# Mutating a nanobody against ThiS

The target is the thiamine biosynthesis protein ThiS from Saprospira grandis.

Target sequence: MLQDSHTYAIKEPPKLLSSMPNAIQIFLNGQAMSCPQNYSLFQLLQQLKKENEGGLALALNQEVIPKALWANTFLKNQDQVLLITATQGG

Starting nanobody, numbered sequentially along the chain: QVQLQESGGGLVQAGGSLRLSCAVSGSSFRILYMDWYRQAPGKQRELVASLSSSGSTYYADSVKGRFTITRDNAKNTVYLQMNSLKPEDTAVYYCHAIARPESDPGRIYQYWGQGTQVTVSS

In silico complex, binder last:
């Protein structure tokens, strides 16, 4: 009889217009996160508010992706993304 | 320290060709990718071509079909073959590299060359 205290909240309000029914899961620096289907690496940086930050490098599944290719490199479910600061050399 | 040295620039007639080289030297390191940038007088520096470690390439629309980026891993050298040159290609061309030194494998470094002048006369 005391098990009735496990009543789950029935619902959060439905999301307005911005539902992501086809969201994928990726790992950013080892942390799972959801993002929309067909997200690019550049769009991921925009979400993190780092698209204008200099000195960043991105690795996708152990390959460092040139900055020039970020906007045309699209994430897939279970992708491993590393966001790294590149130090000015020399 | 890693050093980038461009060569192969110069004066060429419109329609001509040049091949730029960027030799990478210095302490033990792994090149993660390399780019060519250019800067024309009065303009901001712009990306021209990029080459990833897996061989993926990028070209600016203004140079697609005319320029080719390649690499010789044995020489740690990247090339930019520039064909069908136009006066609009006149600029200082800069090599840029992202690398991981073996002495500091937890960090990634970027390096720039000094630039090489390309002048295309009509």

All structures and outcomes here are computed predictions, untested by experiment.

## 1. Ser50, Ser53 and Tyr111

The first variant puts histidine in place of the binder's Ser50, alanine in place of Ser53 and glutamate in place of Tyr111. The CDR2 serines only graze the target, while Tyr111 in CDR3 rests on target Gly89. Does binding survive intact?

No, it is predicted to weaken. No reliable pose emerges, so the cause is unclear.

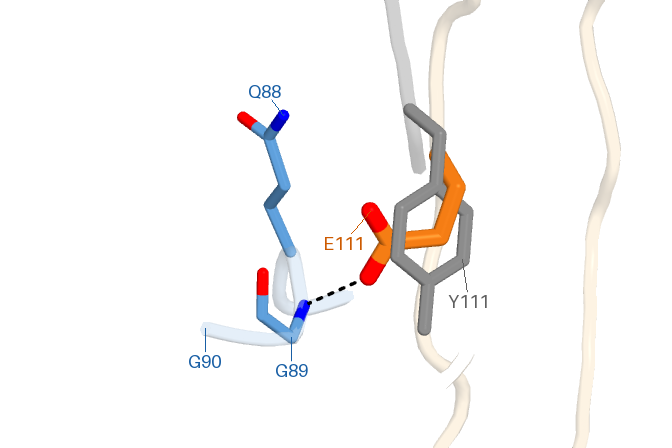
Glutamate in place of Tyr111 near target Gln88, Gly89 and Gly90, with the old side chain gray, the new one orange and target residues blue. Only one of the repeated predictions is pictured each time, with dashes for its possible hydrogen bonds; a bond that most other predictions lack is treated as absent in the text.

## 2. Tyr33, Ile108 and Gln110

Next come glutamine in place of Tyr33, valine in place of Ile108 and arginine in place of Gln110. Tyr33, in CDR1, covers target Val64, Ile65 and Pro66 and hydrogen-bonds to the Lys67 backbone. The CDR3 pair both make backbone hydrogen bonds with target Thr87. Does this damage the interface?

Yes, predicted binding suffers. The complex is too uncertain to single out a culprit.

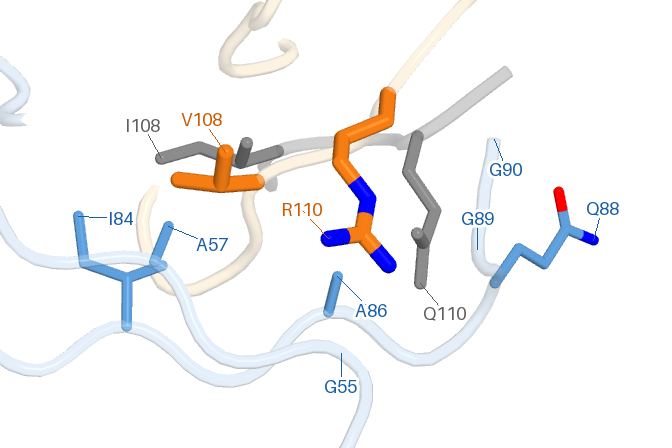
Arginine in place of Gln110 and valine in place of Ile108, near target Ile84, Ala86 and Gln88.

## 3. Ile108 and Gln110

Suppose we try glutamine in place of Ile108, which leans on target Ile84, and lysine in place of Gln110, which touches target Gln88. Is that an upgrade?

No, a predicted downgrade, without a dependable pose. Lost hydrophobic contact or added positive charge could be responsible.

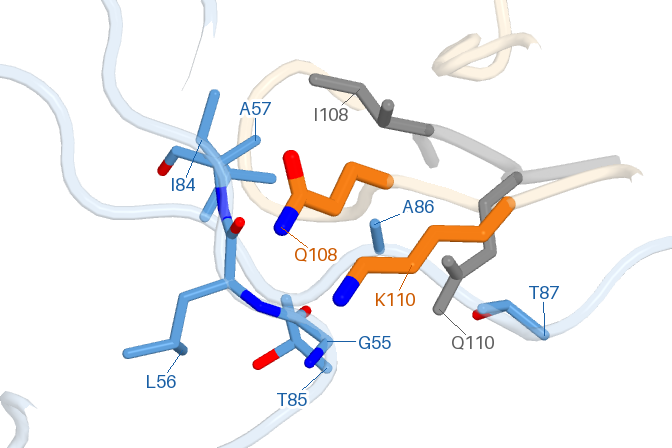
Glutamine in place of Ile108 and lysine in place of Gln110, laid onto the earlier pose near target Ile84 and Thr87.

## 4. Gln110

Now take glutamate in place of Gln110, whose backbone pairs with target Thr87 and Gly89. Tighter, looser or the same?

Tighter, by prediction, and this variant becomes the current lead. Glu110 keeps the backbone hydrogen bonds but loses contact with target Gln88. Negative charge may suit this spot, though the contacts don't explain the gain.

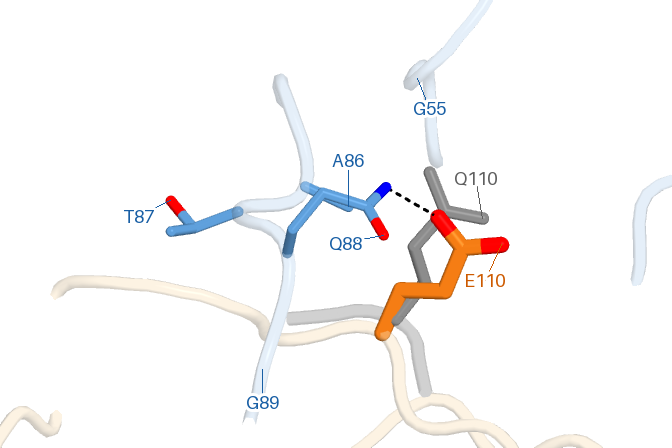
Glutamate in place of Gln110 beside target Thr87, Gln88 and Gly89.

## 5. Leu32, Tyr33 and Glu110

This variant has tyrosine in place of Leu32, arginine in place of Tyr33 and glutamine in place of Glu110. The CDR1 pair share target Val64, while Glu110 holds the target's tail. Does binding come through unharmed?

No, modelled binding weakens and the pose changes. Arg33 forms a salt bridge with target Glu63, but positions 32 and 110 lose steady contact, which probably outweighs it.

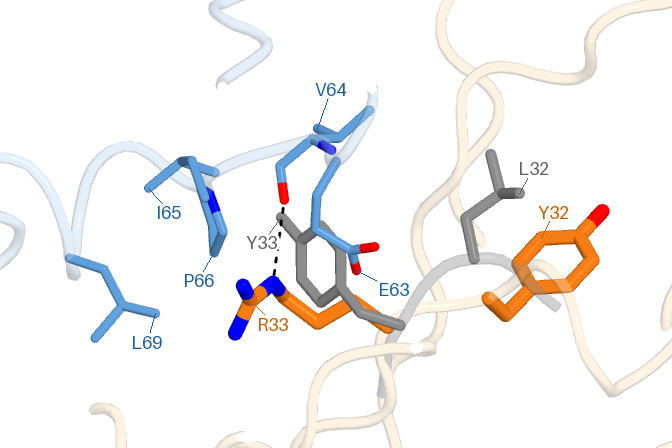
Arginine in place of Tyr33 and tyrosine in place of Leu32 near target Glu63 and Val64, with the old binder laid onto the new pose.

## 6. Ser50 and Tyr111

Consider leucine in place of Ser50, which brushes target Pro66 and Ala68, and tryptophan in place of Tyr111, over target Gly89. Is the interface harmed?

Yes, binding is expected to suffer. The nanobody docks differently, with Leu50 against target Ile84 and Trp111 making no lasting contact. The original pose may lack room for the added bulk.

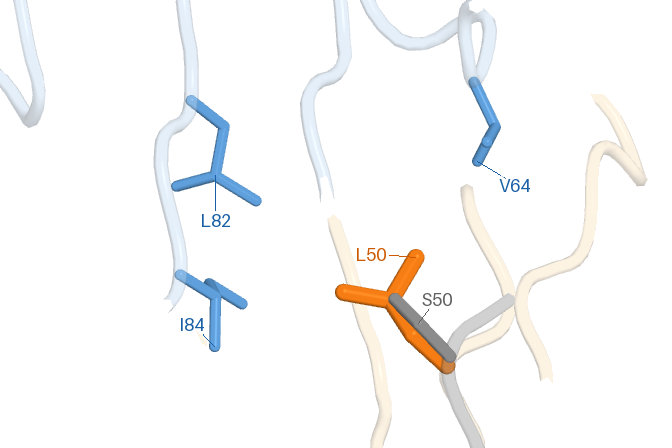
Leucine in place of Ser50 near target Val64, Leu82 and Ile84, with the old binder laid onto the new pose.

## 7. Ile98

Ile98, in CDR3, has no consistent contact with the target. Would methionine in its place be an upgrade?

Yes, a predicted upgrade, and the current lead takes it on. Met98 reaches target Ala86 and Ile108 picks up target Ala57, although Tyr109 leaves target Gly89. The longer, flexible side chain probably spans a gap that branched isoleucine cannot.

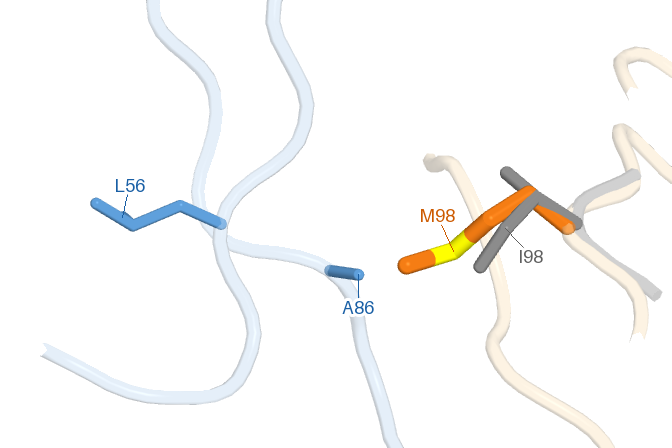
Methionine in place of Ile98 near target Leu56 and Ala86.

## 8. Ser53 and Tyr109

Here phenylalanine goes in place of both Ser53, at the fringe of target Glu63, and Tyr109, against target Thr87. What is the verdict?

Predicted binding is about the same, so the current lead stays. Phe53 remains peripheral and Phe109 keeps the contact, suggesting that the tyrosine hydroxyl matters little.

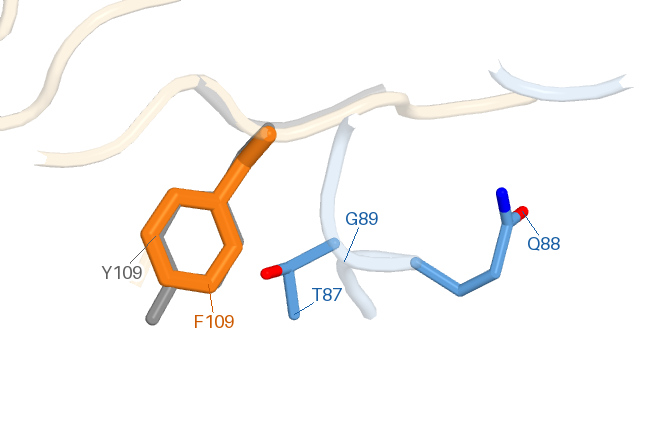
Phenylalanine in place of Tyr109 beside target Thr87, Gln88 and Gly89.

## 9. Tyr33

Tyr33 spans target Val64, Ile65 and Pro66. Does binding survive valine in its place?

No, it weakens sharply in the prediction. Val33 misses target Ile65, and although CDR3 gains contacts elsewhere, Met98 and Ile108 lose those with target Ala86 and Ala57. Hydrophobicity alone seems insufficient without the ring's breadth.

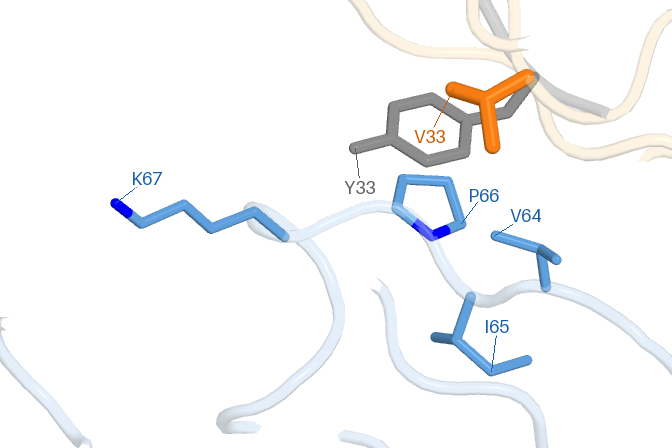
Valine in place of Tyr33 beside target Val64, Ile65, Pro66 and Lys67.

## 10. Tyr33 and Tyr58

Try glycine in place of both Tyr33, on that same patch, and Tyr58, which lies against the target helix at Ala68 and Leu69. Does that hurt the interface?

Yes, computed binding suffers badly. The glycines hardly reach the target. The binder's Leu47 and Ser50 find new contacts, but these apparently cannot replace the rings.

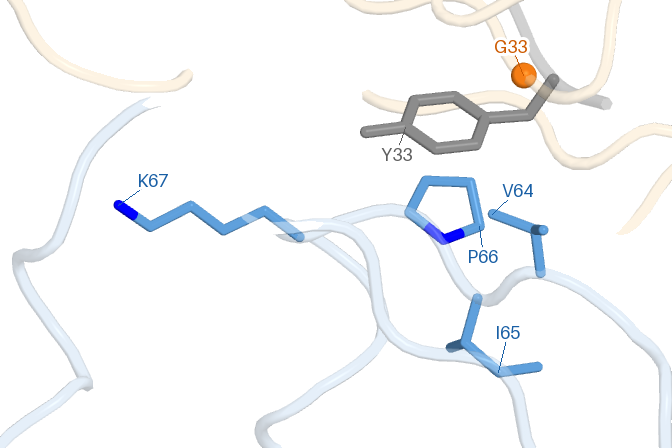
Glycine in place of Tyr33 beside target Val64, Ile65 and Pro66.

## 11. Ser50, Arg107 and Tyr109

Suppose we combine isoleucine in place of Ser50, lysine in place of Arg107 and alanine in place of Tyr109. The first two only skim the target, while Tyr109 sits on target Thr87. An upgrade?

No, a large predicted downgrade, with no trustworthy pose. Crowding at 50 or the missing ring at 109 might contribute.

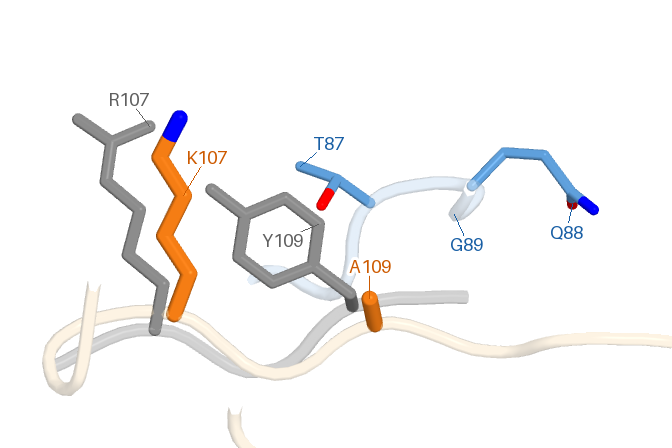
Alanine in place of Tyr109 and lysine in place of Arg107, near target Thr87 and Gln88.

## 12. Tyr33 and Ile108

This variant pairs arginine in place of Tyr33, over the target's Val64 patch, with leucine in place of Ile108, which contacts target Ala57 and Ile84. Tighter, looser or unchanged?

Much looser, as modelled. Arg33 forms a salt bridge with target Glu63 but misses Ile65, and Leu108 trades target Ala57 for Val64. Ser52, Tyr58 and Met98 also lose contacts, suggesting a disturbed fit.

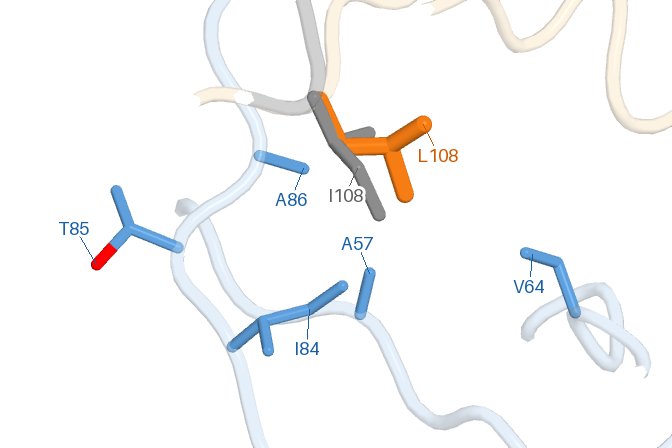
Leucine in place of Ile108 near target Ala57, Val64 and Ile84.

## 13. Ser52, Ser54 and Tyr111

Now come asparagine in place of Ser52, tyrosine in place of Ser54 and valine in place of Tyr111. Both serines hydrogen-bond to target Glu63, and Tyr111 covers target Gly89. Does binding hold up?

No, predicted binding drops steeply. Those hydrogen bonds vanish and Val111 scarcely reaches the target. Small hydroxyl side chains probably suit the carboxylate better, though this variant doesn't isolate that effect.

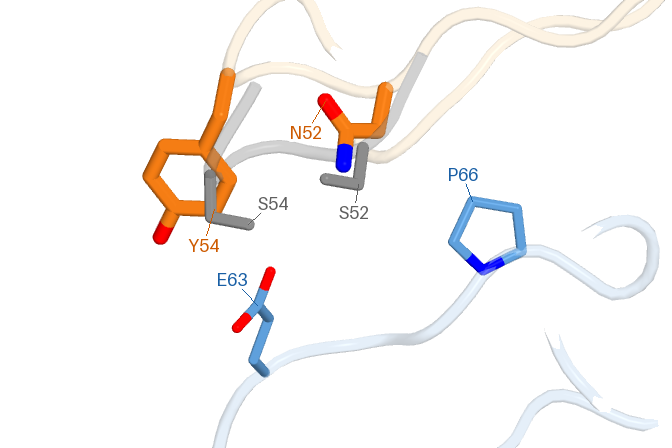
Asparagine in place of Ser52 and tyrosine in place of Ser54, near target Glu63 and Pro66.

## 14. Thr57 and Tyr111

Take tyrosine in place of Thr57, which grazes target Leu69, and glutamine in place of Tyr111, on target Gly89. Is the interface damaged?

No, predicted binding benefits, and both mutations join the current lead. Their own contacts change little and don't explain the gain. Elsewhere, the binder's Gln1 meets target Gly90, and Tyr33 regains its hydrogen bond to the target Lys67 backbone.

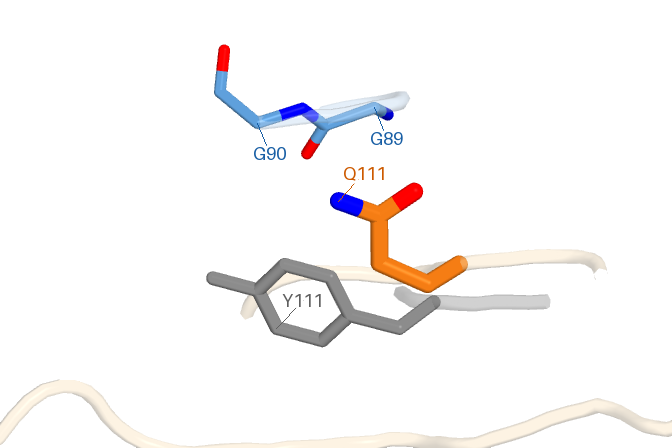
Glutamine in place of Tyr111 beside target Gly89 and Gly90.

## 15. Gln111

Suppose tyrosine returns in place of Gln111, which touches target Gly89. Is that an upgrade?

No, the prediction is a wash, and the current lead keeps glutamine. Tyrosine makes the same contact, while Tyr33 drops its hydrogen bond. This suggests that the previous gain owes more to Tyr57.

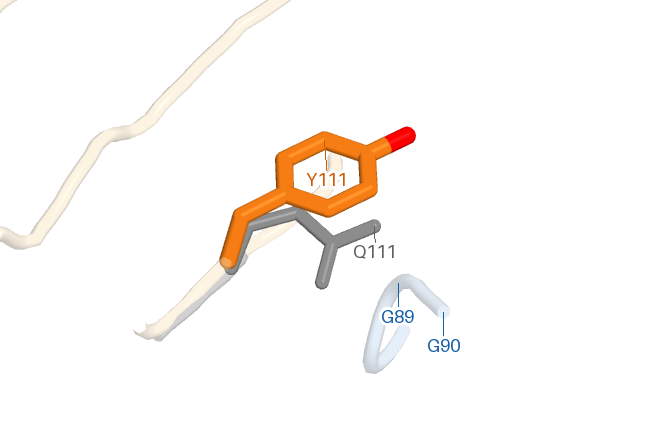
Tyrosine in place of Gln111 beside target Gly89 and Gly90.

## 16. Ser54, Ile108 and Glu110

Next are tyrosine in place of Ser54, leucine in place of Ile108 and tyrosine in place of Glu110. Ser54 hydrogen-bonds to target Glu63, Ile108 meets target Ala57 and Ile84, and Glu110 now also hydrogen-bonds to target Gln88. What is the verdict?

Far looser, by prediction. No convincing pose forms, and any of these disturbed anchors could be the cause.

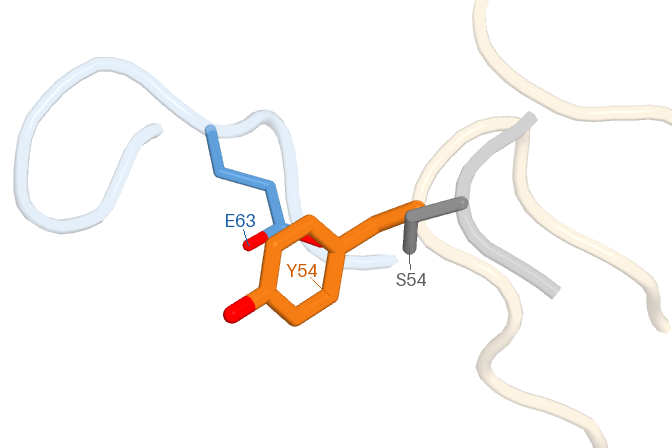
Tyrosine in place of Ser54, laid onto the earlier pose beside target Glu63.

## 17. Tyr33 and Gln111

Here we have valine in place of Tyr33, which contacts target Val64 through Lys67, and tyrosine in place of Gln111, at target Gly89. Does binding stay intact?

No, it is expected to weaken greatly. Val33 keeps only target Pro66, while Tyr111 adds target Gly90. Given each mutation's result alone, valine is the likely cause.

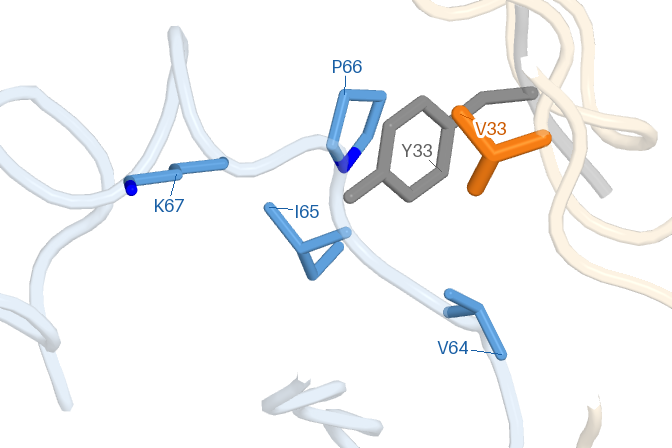
Valine in place of Tyr33 near target Val64, Pro66 and Lys67.

## 18. Tyr57 and Tyr109

Consider isoleucine in place of Tyr57, at the edge of target Leu69, and arginine in place of Tyr109, against target Thr87 and Gly90. Does this damage the interface?

Yes, modelled binding suffers heavily. Ile57 stays peripheral and Arg109 runs along target Thr87, Gln88 and Gly89. The contacts offer no clear explanation, though either ring may be missed.

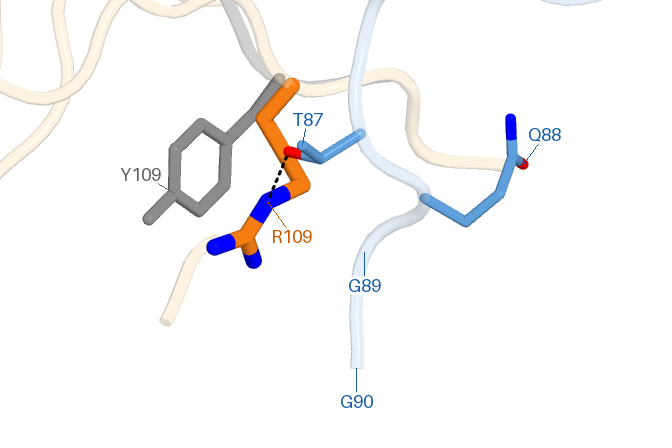
Arginine in place of Tyr109 along target Thr87, Gln88 and Gly89.

## 19. Leu32, Ser56 and Gln111

Suppose we put tyrosine in place of Leu32, leucine in place of Ser56 and tyrosine in place of Gln111. Leu32 touches target Val64, Ser56 brushes target Leu69 and Gln111 meets target Gly89. An upgrade?

Yes, a predicted upgrade, making this the current lead. The tyrosines keep their predecessors' contacts, and Leu56 settles against target Leu69. That hydrophobic pairing is a plausible reason, though Tyr32 may contribute too.

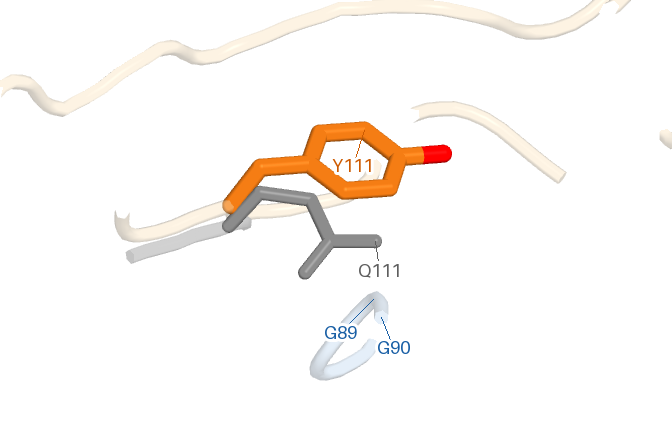
Tyrosine in place of Gln111 next to target Gly89 and Gly90.

## What this target wants

Variant 19 is the best overall, with a confidently modelled interface and far better predicted binding than the start. Its changes are Tyr32, Leu56, Tyr57, Met98 and Glu110.

Final sequence: QVQLQESGGGLVQAGGSLRLSCAVSGSSFRIYYMDWYRQAPGKQRELVASLSSSGLYYYADSVKGRFTITRDNAKNTVYLQMNSLKPEDTAVYYCHAMARPESDPGRIYEYWGQGTQVTVSS

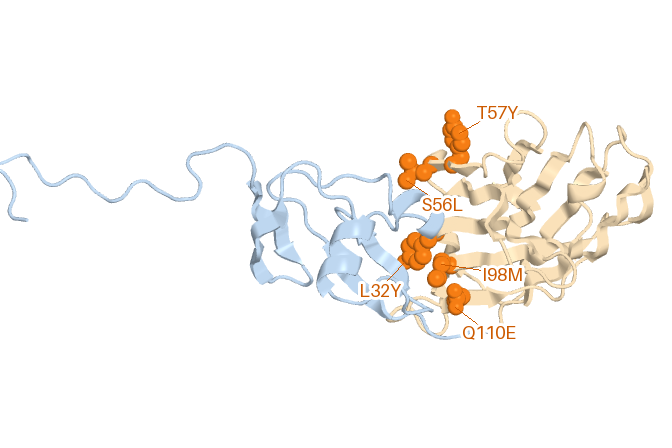
The final complex, with the target pale blue, the binder pale orange and side chains that differ from the start as orange spheres.

The predictions favor a broad aromatic side chain at binder position 33, covering target Val64 to Pro66, with Tyr32 alongside. In CDR2, they favor small hydroxyl residues at 52 and 54 near target Glu63, and Leu56 and Tyr58 against the target helix, with Tyr57 at the edge.

In CDR3, they favor methionine at 98 to reach target Ala86, and isoleucine at 108 and glutamate at 110, whose backbones pair with the target's tail. Position 109 appears to want an aromatic ring, while 111 accepts tyrosine or glutamine.

Above all, the predictions argue against replacing Tyr33, even to gain a salt bridge. Bulk at 50 or 54, substitutions at 108 and positive charge at 109 or 110 also look risky, although each is tested only alongside other mutations.